# Designing a minibinder for a Prevotellaceae thioredoxin

An aromatic tryptophan sits immediately before the Cys-x-x-Cys motif of our target, a thiol-disulfide isomerase-like thioredoxin from Prevotellaceae. The binding site extends from there across neighboring loops to a hydrophobic N-terminal segment. All structures and binding outcomes here are computed predictions, not measured results.

Target sequence: MKKTILCFTLLAGLHMGASAEPMHPAMAATAAVPAVASQPAPSDGEAIDFTLTDLAGKTFTLSSLKGKYVVVDFWGSWCINCIKGFPKMKEYYQKHRGRLEIVSVDCNDSEARWKAAVQKHGMPWVNVYNPRGDGDLAKKLGITAFPTKLLVDPEGKVVKTFVGEDDSFYTVLDATVK

Starting binder, 65 residues: MFEFSPEMSTQELIDAIRDYVEENGLSEEEFIEQLLEFQDTVDDDEDLLALSKLFQADYRYAIAQ

Co-folded model of the target and the binder:
């Protein structure tokens, strides 16, 4: 049973930039395949670091949290399954207070929507913005699905990557963060 | 006009995005802005979930460029 067809259109005129040439050669049959550029997700034991901008407009560097376990949470305001997970993340954040930090990295989003969503959902940990394009950390780290979480040890090494809604995440967190 | 449904697979969504973007000469930045504006018009939970899947497909398409 078909549920719904959702649709939307361009705003008239602005996008039509002077006749970008439509490709007439038919099917030019040109590679329908886009170049694959994504990196693999971090391997267990891989050291990572990054610097992004937080809600106050200040630089945040992951290595400033050495000495604690860190969950690096890749999400977006558009990601329903990411948001559905926040109540349980808040519970475990409080459970492991003092030994665990959370850094939520907002992806494929605008800065305005990022800030609004953090406020709306009450995300009481570090929040940073992942720009599109050249500075895209998620692309650099091979993140291709959301939610994705990296568990990072106190020395900055990835313990484990959790892609999607992985039921084992909280079990591993409890077993690891001491 | 871009059309999608909750029943489309991720690969079907990626293919639809590619075809639309190429047919209309859109940059990836232009397409994501359209999605974000469309999101503001959606208030049904099932439609929001379908849109969330479209955003995921768009991200995968965008990083492959």
């Amino acid at each position: 049973m078909k549920k719904t067809i959702l649709c939307f259109t361009l705003l008239a005129g602005l996008h039509m930039g002077a006749s970008a040439e439509p490709m007439h050669p038919a099917m030019a049959a040109t590679a329908a395949v886009p170049a694959v550029a994504s990196q693999p997700a971090p391997s267990d034991g891989e050291a990572i670091d990054f610097t992004l901008t937080d809600l106050a407009g200040k630089t945040f560097t992951l290595s400033s949290l050495k000495g604690k376990y860190v969950v690096v949470d890749f999400w977006g305001s558009w990601c329903i399954n990411c948001i559905k997970g926040f109540p349980k993340m808040k519970e475990y954040y409080q459970k492991h207070r003092g030994r665990l930090e959370i850094v939520s990295v907002d992806c494929n989003d605008s800065e305005a929507r990022w800030k609004a969503a953090v406020q709306k959902h009450g995300m009481p940990w570090v929040n940073v913005y992942n720009p599109r394009g050249d500075g895209d950390l998620a692309k650099k780290l091979g993140i291709t699905a959301f939610p994705t979480k990296l568990l990072v040890d106190p020395e900055g090494k990835v313990v484990k990557t959790f892609v999607g809604e992985d039921d084992s995440f909280y079990t591993v967190l409890d077993a690891t963060v001491k | 006009m871009f059309e999608f449904s909750p029943e489309m697979s991720t690969q079907e969504l990626i293919d639809a995005i590619r075809d639309y973007v190429e047919e209309n000469g859109l940059s990836e930045e232009e397409f994501i802005e359209q999605l974000l504006e469309f999101q503001d018009t959606v208030d049904d939970d099932e439609d929001l979930l379908a849109l969330s899947k479209l955003f995921q497909a768009d991200y995968r398409y965008a990083i492959a460029q």

The binder's short strand pairs with target Leu6 to Phe8. Its second helix reaches from target Phe8 to Arg113, and its third lies against target Trp78, Asn108 and Phe146. Each mutant is built on the current lead and compared with it, beginning with this design. Substitutions are always in the binder.

## 1. Glu3Tyr, Glu30Lys, Asp40Ser

Strand residue Glu3 lies against target Ile5 and Cys7. In the second helix, Glu30 grazes target His15 and Asp40 forms a salt bridge with target Arg113. The calculation strongly disfavors this mutant. Tyr3 keeps only Cys7, Lys30 and Ser40 make no stable contact, and binder Glu29 loses its bridge to target Arg132. Removing acids near these arginines plausibly costs electrostatic attraction.

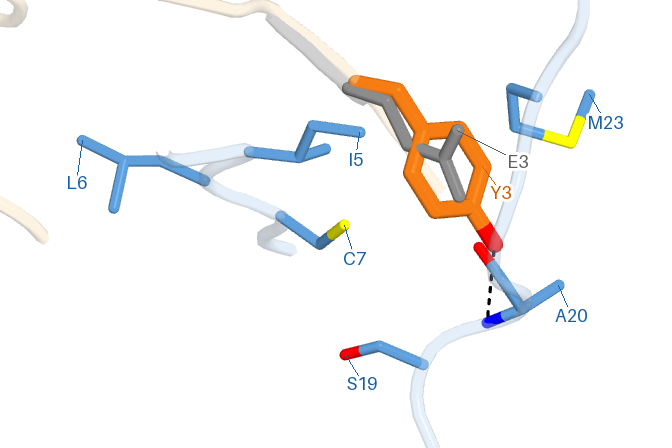
Glu3Tyr near target Ile5, Leu6 and Cys7, with the old binder superposed on the new pose; close-ups show old side chains gray, new ones orange and target residues blue. In every panel, a dashed line is a polar contact in that particular model; the text counts only contacts that most of the models share.

## 2. Leu36Met, Phe55Tyr

Leu36, in the second helix, packs against target Arg113 and hydrogen-bonds to it through the backbone. Phe55, in the third, rests on target Trp78, with a backbone bond to Asn108. The pair ranks far lower. No reliable pose emerges, leaving the cost of these conservative changes unexplained.

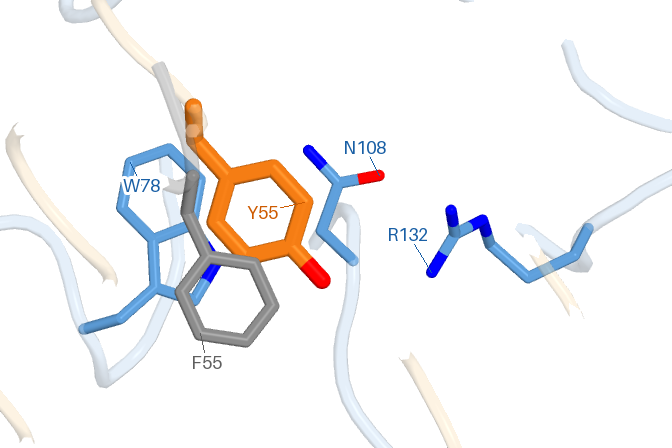
Phe55Tyr with target Trp78, Asn108 and Arg132.

## 3. Leu36Met, Gln56Glu

The same substitution beside target Arg113 now accompanies one at Gln56, which touches target Trp78 and Phe146 and bonds to the latter's backbone. This mutant is predicted to bind much more tightly and becomes the current lead. Met36 keeps Arg113 and adds target Asp109 and Ser110, while Glu56 adds Ala145 but lacks the hydrogen bond in this model. Flexible methionine may fit the loop better, although neither change is tested alone.

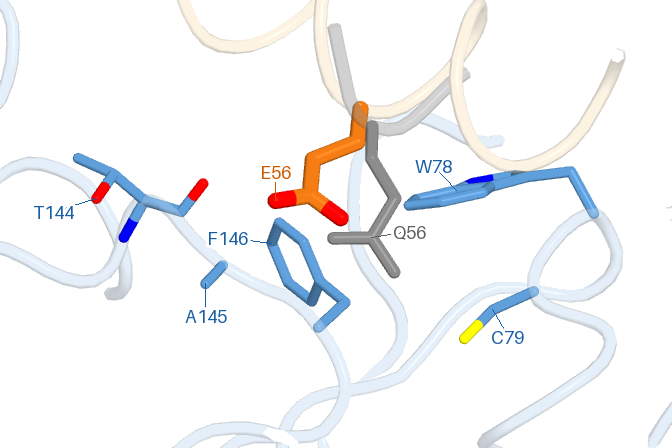
Gln56Glu with target Trp78, Ala145 and Phe146.

## 4. Phe2Ile, Gln39Met

Phe2 pairs backbones with target Phe8 and packs against it. Gln39, in the second helix, touches target Trp78 and hydrogen-bonds to Arg113. Replacing both is predicted to be very damaging. The placement is too uncertain to interpret, though isoleucine lacks the aromatic face and methionine the polar amide.

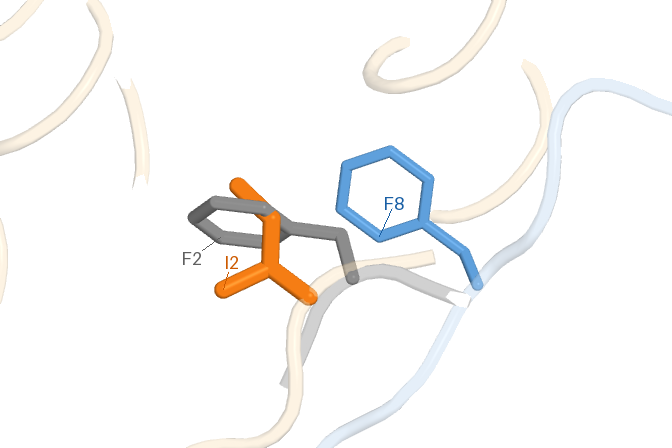
Phe2Ile beside target Phe8, modelled on the earlier pose.

## 5. Leu26Ala, Leu48Phe, Glu56Ala

Loop residue Leu26 touches target Leu10. In the third helix, Leu48 meets target Ile80, and Glu56 meets Trp78, Ala145 and Phe146. The mutant falls far down the ranking, without a dependable pose. The alanines may remove useful packing, or phenylalanine may crowd its neighbors.

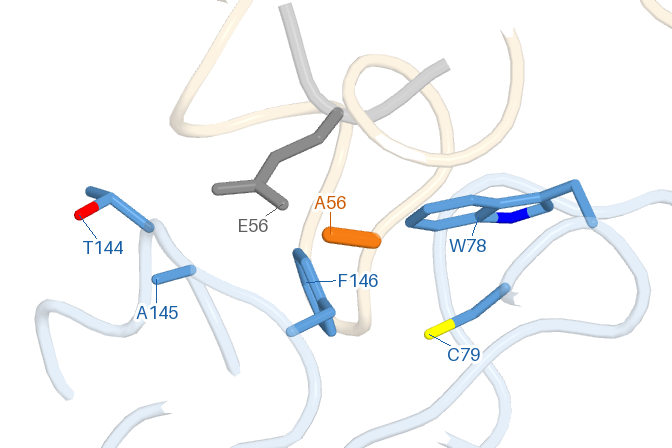
Glu56Ala near target Trp78, Ala145 and Phe146, modelled on the earlier pose.

## 6. Ser5Glu, Ile63Leu

Ser5, just past the strand, touches target Ile5. Ile63, late in the third helix, packs on target Lys139 and makes a backbone bond to it. Much weaker binding is predicted. The binder shifts, Glu5 meets target Lys3 instead, and Leu63 keeps only the packing. Binder Phe4 also leaves target Phe8, suggesting a disturbed strand.

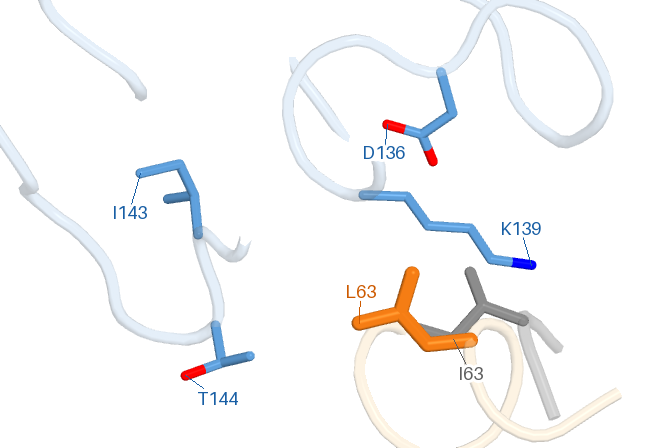
Ile63Leu with target Asp136, Lys139 and Ile143.

## 7. Phe4Tyr, Ser5Asp, Met36Thr

Phe4 pairs with the backbone of target Leu6 and packs on Leu6 and Phe8. Ser5 touches target Ile5, and Met36 spans target Asp109, Ser110 and Arg113. This combination is heavily disfavored by the calculation. In a shifted pose, the strand pairing is gone and Thr36 reaches only Arg113. Added polarity may suit the greasy N-terminal segment poorly, and threonine lacks methionine's reach.

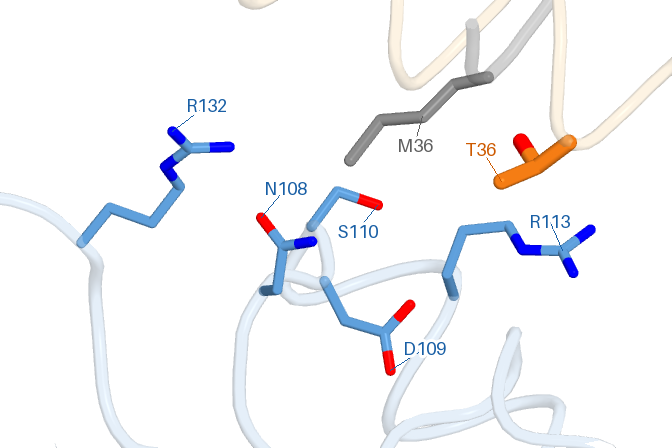
Met36Thr with target Asp109, Ser110 and Arg113.

## 8. Gln34Phe, Phe55Lys

Gln34, in the second helix, lies against target Phe8 and Leu10, while Phe55 rests on target Trp78. The result ranks well below the current lead and yields no trustworthy pose. One possible cost is exchanging a ring for a positive charge near target Arg132.

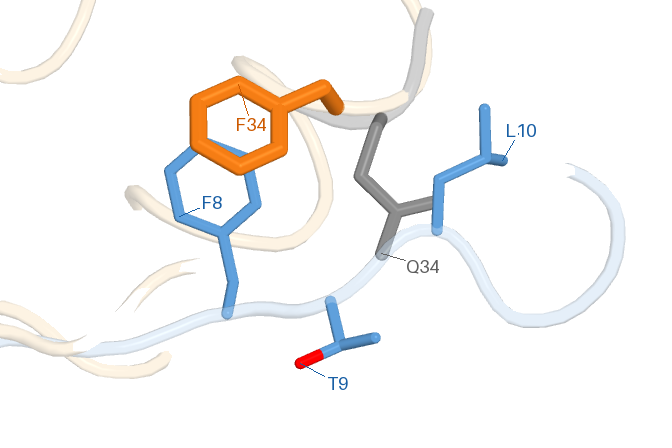
Gln34Phe with target Phe8, Thr9 and Leu10, modelled on the earlier pose.

## 9. Met36Glu, Phe55Tyr, Glu56Gln

Met36 covers the target loop leading to Arg113, while Phe55 and Glu56 both touch target Trp78. The prediction is for far weaker binding. The binder moves: Glu36 forms a salt bridge with target Arg132, Tyr55 hydrogen-bonds to the same arginine, and Gln56 leaves Trp78. Binder Ser52 loses its bonds to the backbone of target Trp78 and Ile80. The new polar contacts apparently cannot compensate for the old fit.

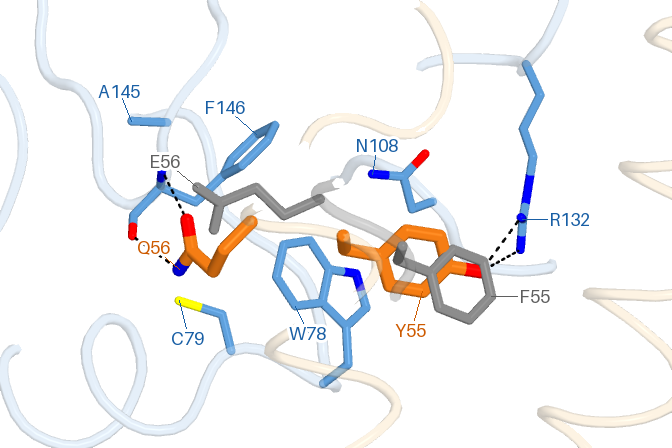
Glu56Gln and Phe55Tyr near target Trp78, Arg132 and Phe146, with the old binder superposed on the new pose.

## 10. Val21Met, Ile32Phe, Phe55Tyr

Val21, in the first helix, has no persistent target contact. Ile32, in the second, packs on target Asn108 and Arg132, and Phe55 on Trp78. The calculation favors this mutant, making it the current lead. Phe32 adds target Asp109, which binder Met36 gives up. Tyr55 keeps its predecessor's contacts, and Met21 stays off the interface. Binder Asp45 and Leu49 gain target Ile80, and Asp45 bridges to Lys84. The broader ring at 32 may help, but the credit is shared. Tyr55, present in two poorly ranked mutants, evidently depends on context.

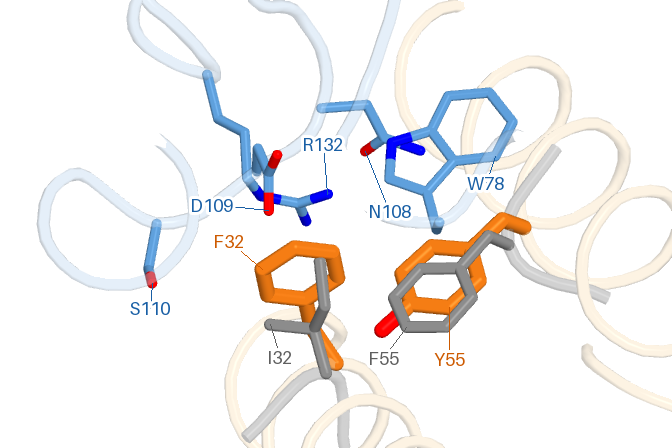
Ile32Phe and Phe55Tyr with target Trp78, Asn108, Asp109 and Arg132.

## 11. Met36Leu, Tyr59Ala

Met36 now touches target Ser110 and Arg113. Tyr59, in the third helix, packs on target Asn108, Asp136 and Phe146, hydrogen-bonding to Asp136 and the Lys139 backbone. These substitutions are predicted to do substantial damage. Neither new residue holds a stable contact. Alanine offers neither ring nor hydroxyl, a likely cost, though the return to Leu36 may also contribute.

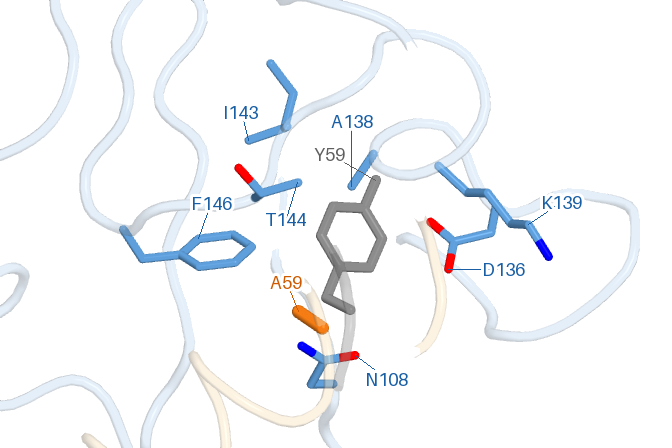
Tyr59Ala with target Asn108, Asp136, Lys139 and Phe146.

## 12. Asp40Gln, Leu49Phe, Tyr59Ile

Asp40 bridges to target Arg113, third-helix Leu49 touches target Ile80, and Tyr59 sits between target Asn108 and Phe146. This mutant ranks much lower. The pose changes, with Gln40 bonding to target Gly133 and Asp136, and Phe49 meeting Ser77, Trp78 and Arg113. Ile59 has no lasting partner, hinting that hydrophobicity alone is insufficient there.

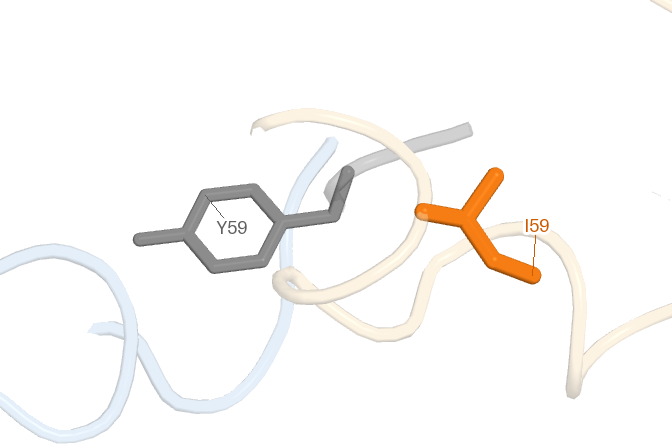
Tyr59Ile, with the old binder superposed on the new pose.

## 13. Phe4Trp, Glu22Asp

Phe4 holds target Leu6 and Phe8, whereas first-helix Glu22 has no regular partner. Predicted binding weakens sharply. Trp4 only brushes target Thr4 and Ile5, the binder shifts, and its Phe2 unpairs from target Phe8. Since tyrosine also accompanied lost pairing, position 4 may have little room beyond phenylalanine.

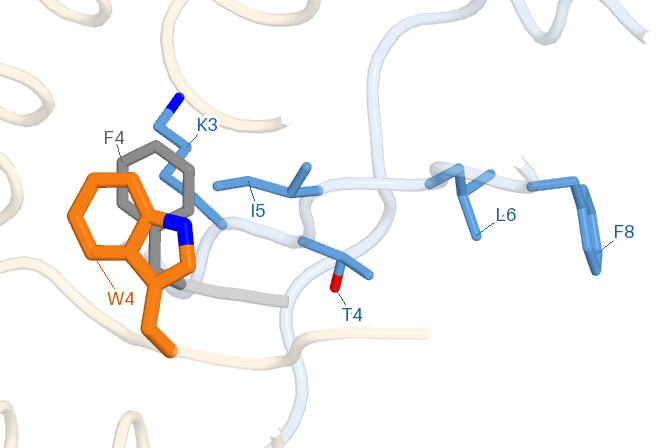
Phe4Trp with target Thr4, Ile5, Leu6 and Phe8.

## 14. Glu3Ser, Leu35Phe

Glu3 lies over target Ile5 and Cys7, and second-helix Leu35 packs on target Phe8. The pair is strongly disfavored by the calculation. No convincing pose is found, so crowding around Phe8 is only a guess.

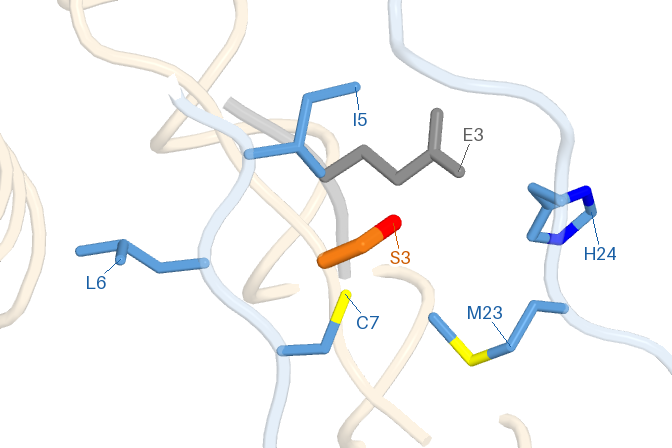
Glu3Ser with target Ile5, Leu6 and Cys7.

## 15. Phe2Tyr, Glu7Ala, Tyr59Arg

Phe2 pairs with target Phe8, loop residue Glu7 skims target Lys2 and Lys3, and Tyr59 bonds to target Asp136. The ranking drops steeply. Arg59 forms a salt bridge with Asp136 and a hydrogen bond with Asn108, but the pose shifts, Tyr2 and Ala7 lack stable contacts, and the strand comes unpaired. The loss may therefore lie mainly at the strand.

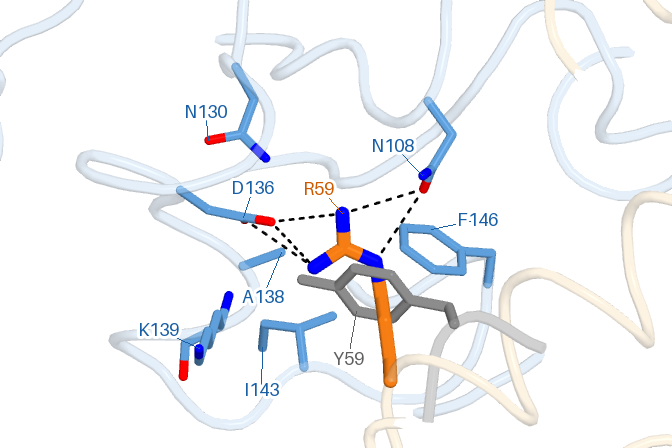
Tyr59Arg with target Asn108, Asp136 and Phe146.

## 16. Glu7Lys, Tyr20Gln, Glu23Leu

All three positions are peripheral: Glu7 skims target Lys2 and Lys3, while first-helix Tyr20 grazes target Phe8 and Thr9, and Glu23 grazes Pro22. Considerably weaker binding is predicted. Only Gln20 retains a partner, target Phe8, and the shifted binder loses its backbone pairing with target Leu6. Lys7 may repel the target's lysines, or losing Tyr20 may loosen the binder's fold.

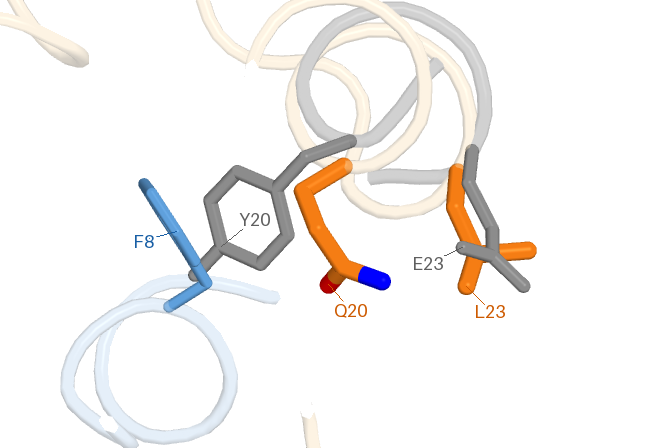
Tyr20Gln and Glu23Leu with target Phe8, the old binder superposed on the new pose.

## 17. Gln34Val, Ile63Gln

Gln34 touches target Phe8 and Leu10, and Ile63 touches target Val36 and Lys139. The mutant ranks lower, by a clear but not large margin. Val34 keeps only Phe8, and Gln63 only Lys139. Shortening one side chain and making the other polar probably trims hydrophobic packing.

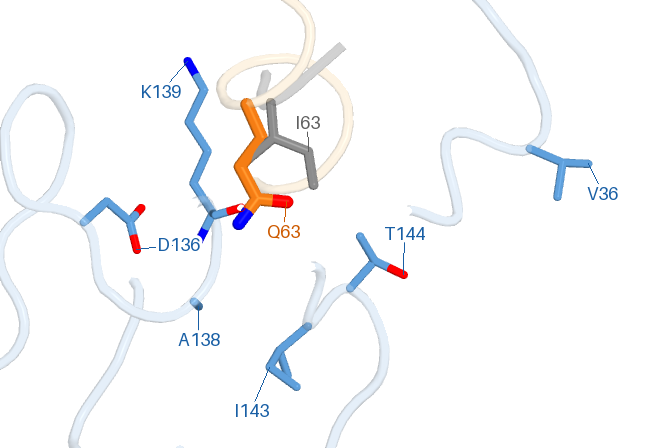
Ile63Gln with target Val36 and Lys139.

## 18. Pro6Leu, Glu7Gln

In the loop after the strand, Pro6 rests on target Thr4 and Glu7 skims target Lys2 and Lys3. The changes are predicted to be tolerated, ranking about level, and the current lead stays. Both new residues merely brush the target's N-terminus, suggesting that this edge contributes little.

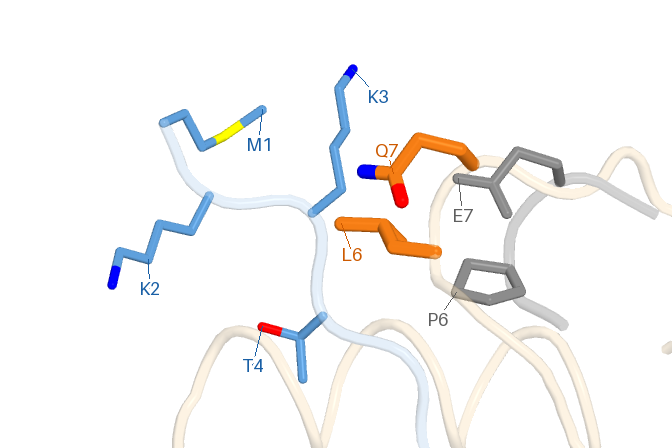
Glu7Gln and Pro6Leu with target Met1, Lys2, Lys3 and Thr4.

## The final design

The best design is mutant 10, carrying Val21Met, Ile32Phe, Leu36Met, Phe55Tyr and Gln56Glu. It ranks far above the start, with a confidently predicted interface.

Final sequence: MFEFSPEMSTQELIDAIRDYMEENGLSEEEFFEQLMEFQDTVDDDEDLLALSKLYEADYRYAIAQ

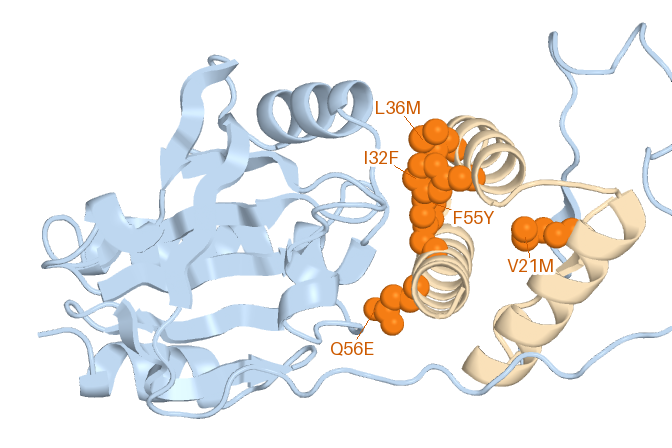
The final complex, with the target pale blue, the binder pale orange and side chains that differ from the start as orange spheres.

## What this target wants

The predictions favor a binder that holds both the N-terminal segment and the loops around target Trp78, although substitutions always came in groups, so individual preferences are inferences. For the N-terminal segment, they favor a paired strand with phenylalanines at binder positions 2 and 4, and with binder Phe31, Gln34, Leu35 and Phe38 gathered around target Phe8.

Across the loops, they favor an aromatic ring at binder position 32 against target Asn108 and Arg132, flexible methionine at 36, and an acid at 40 for target Arg113. In the third helix, the preferred set is Ser52 bonding to the backbone of target Trp78 and Ile80, Tyr55 on Trp78, and Glu56 beside target Ala145 and Phe146, whose backbone it bonds in the final model. Binder Tyr59 supplies both a ring and hydrogen bonds near target Asp136, while Leu48, Leu49 and Ile63 supply aliphatic packing.

The calculations argue against enlarging or adding hydroxyls to the strand's phenylalanines, removing the acid facing Arg113, stripping position 59 of its ring, and gaining a salt bridge at the price of the established pose.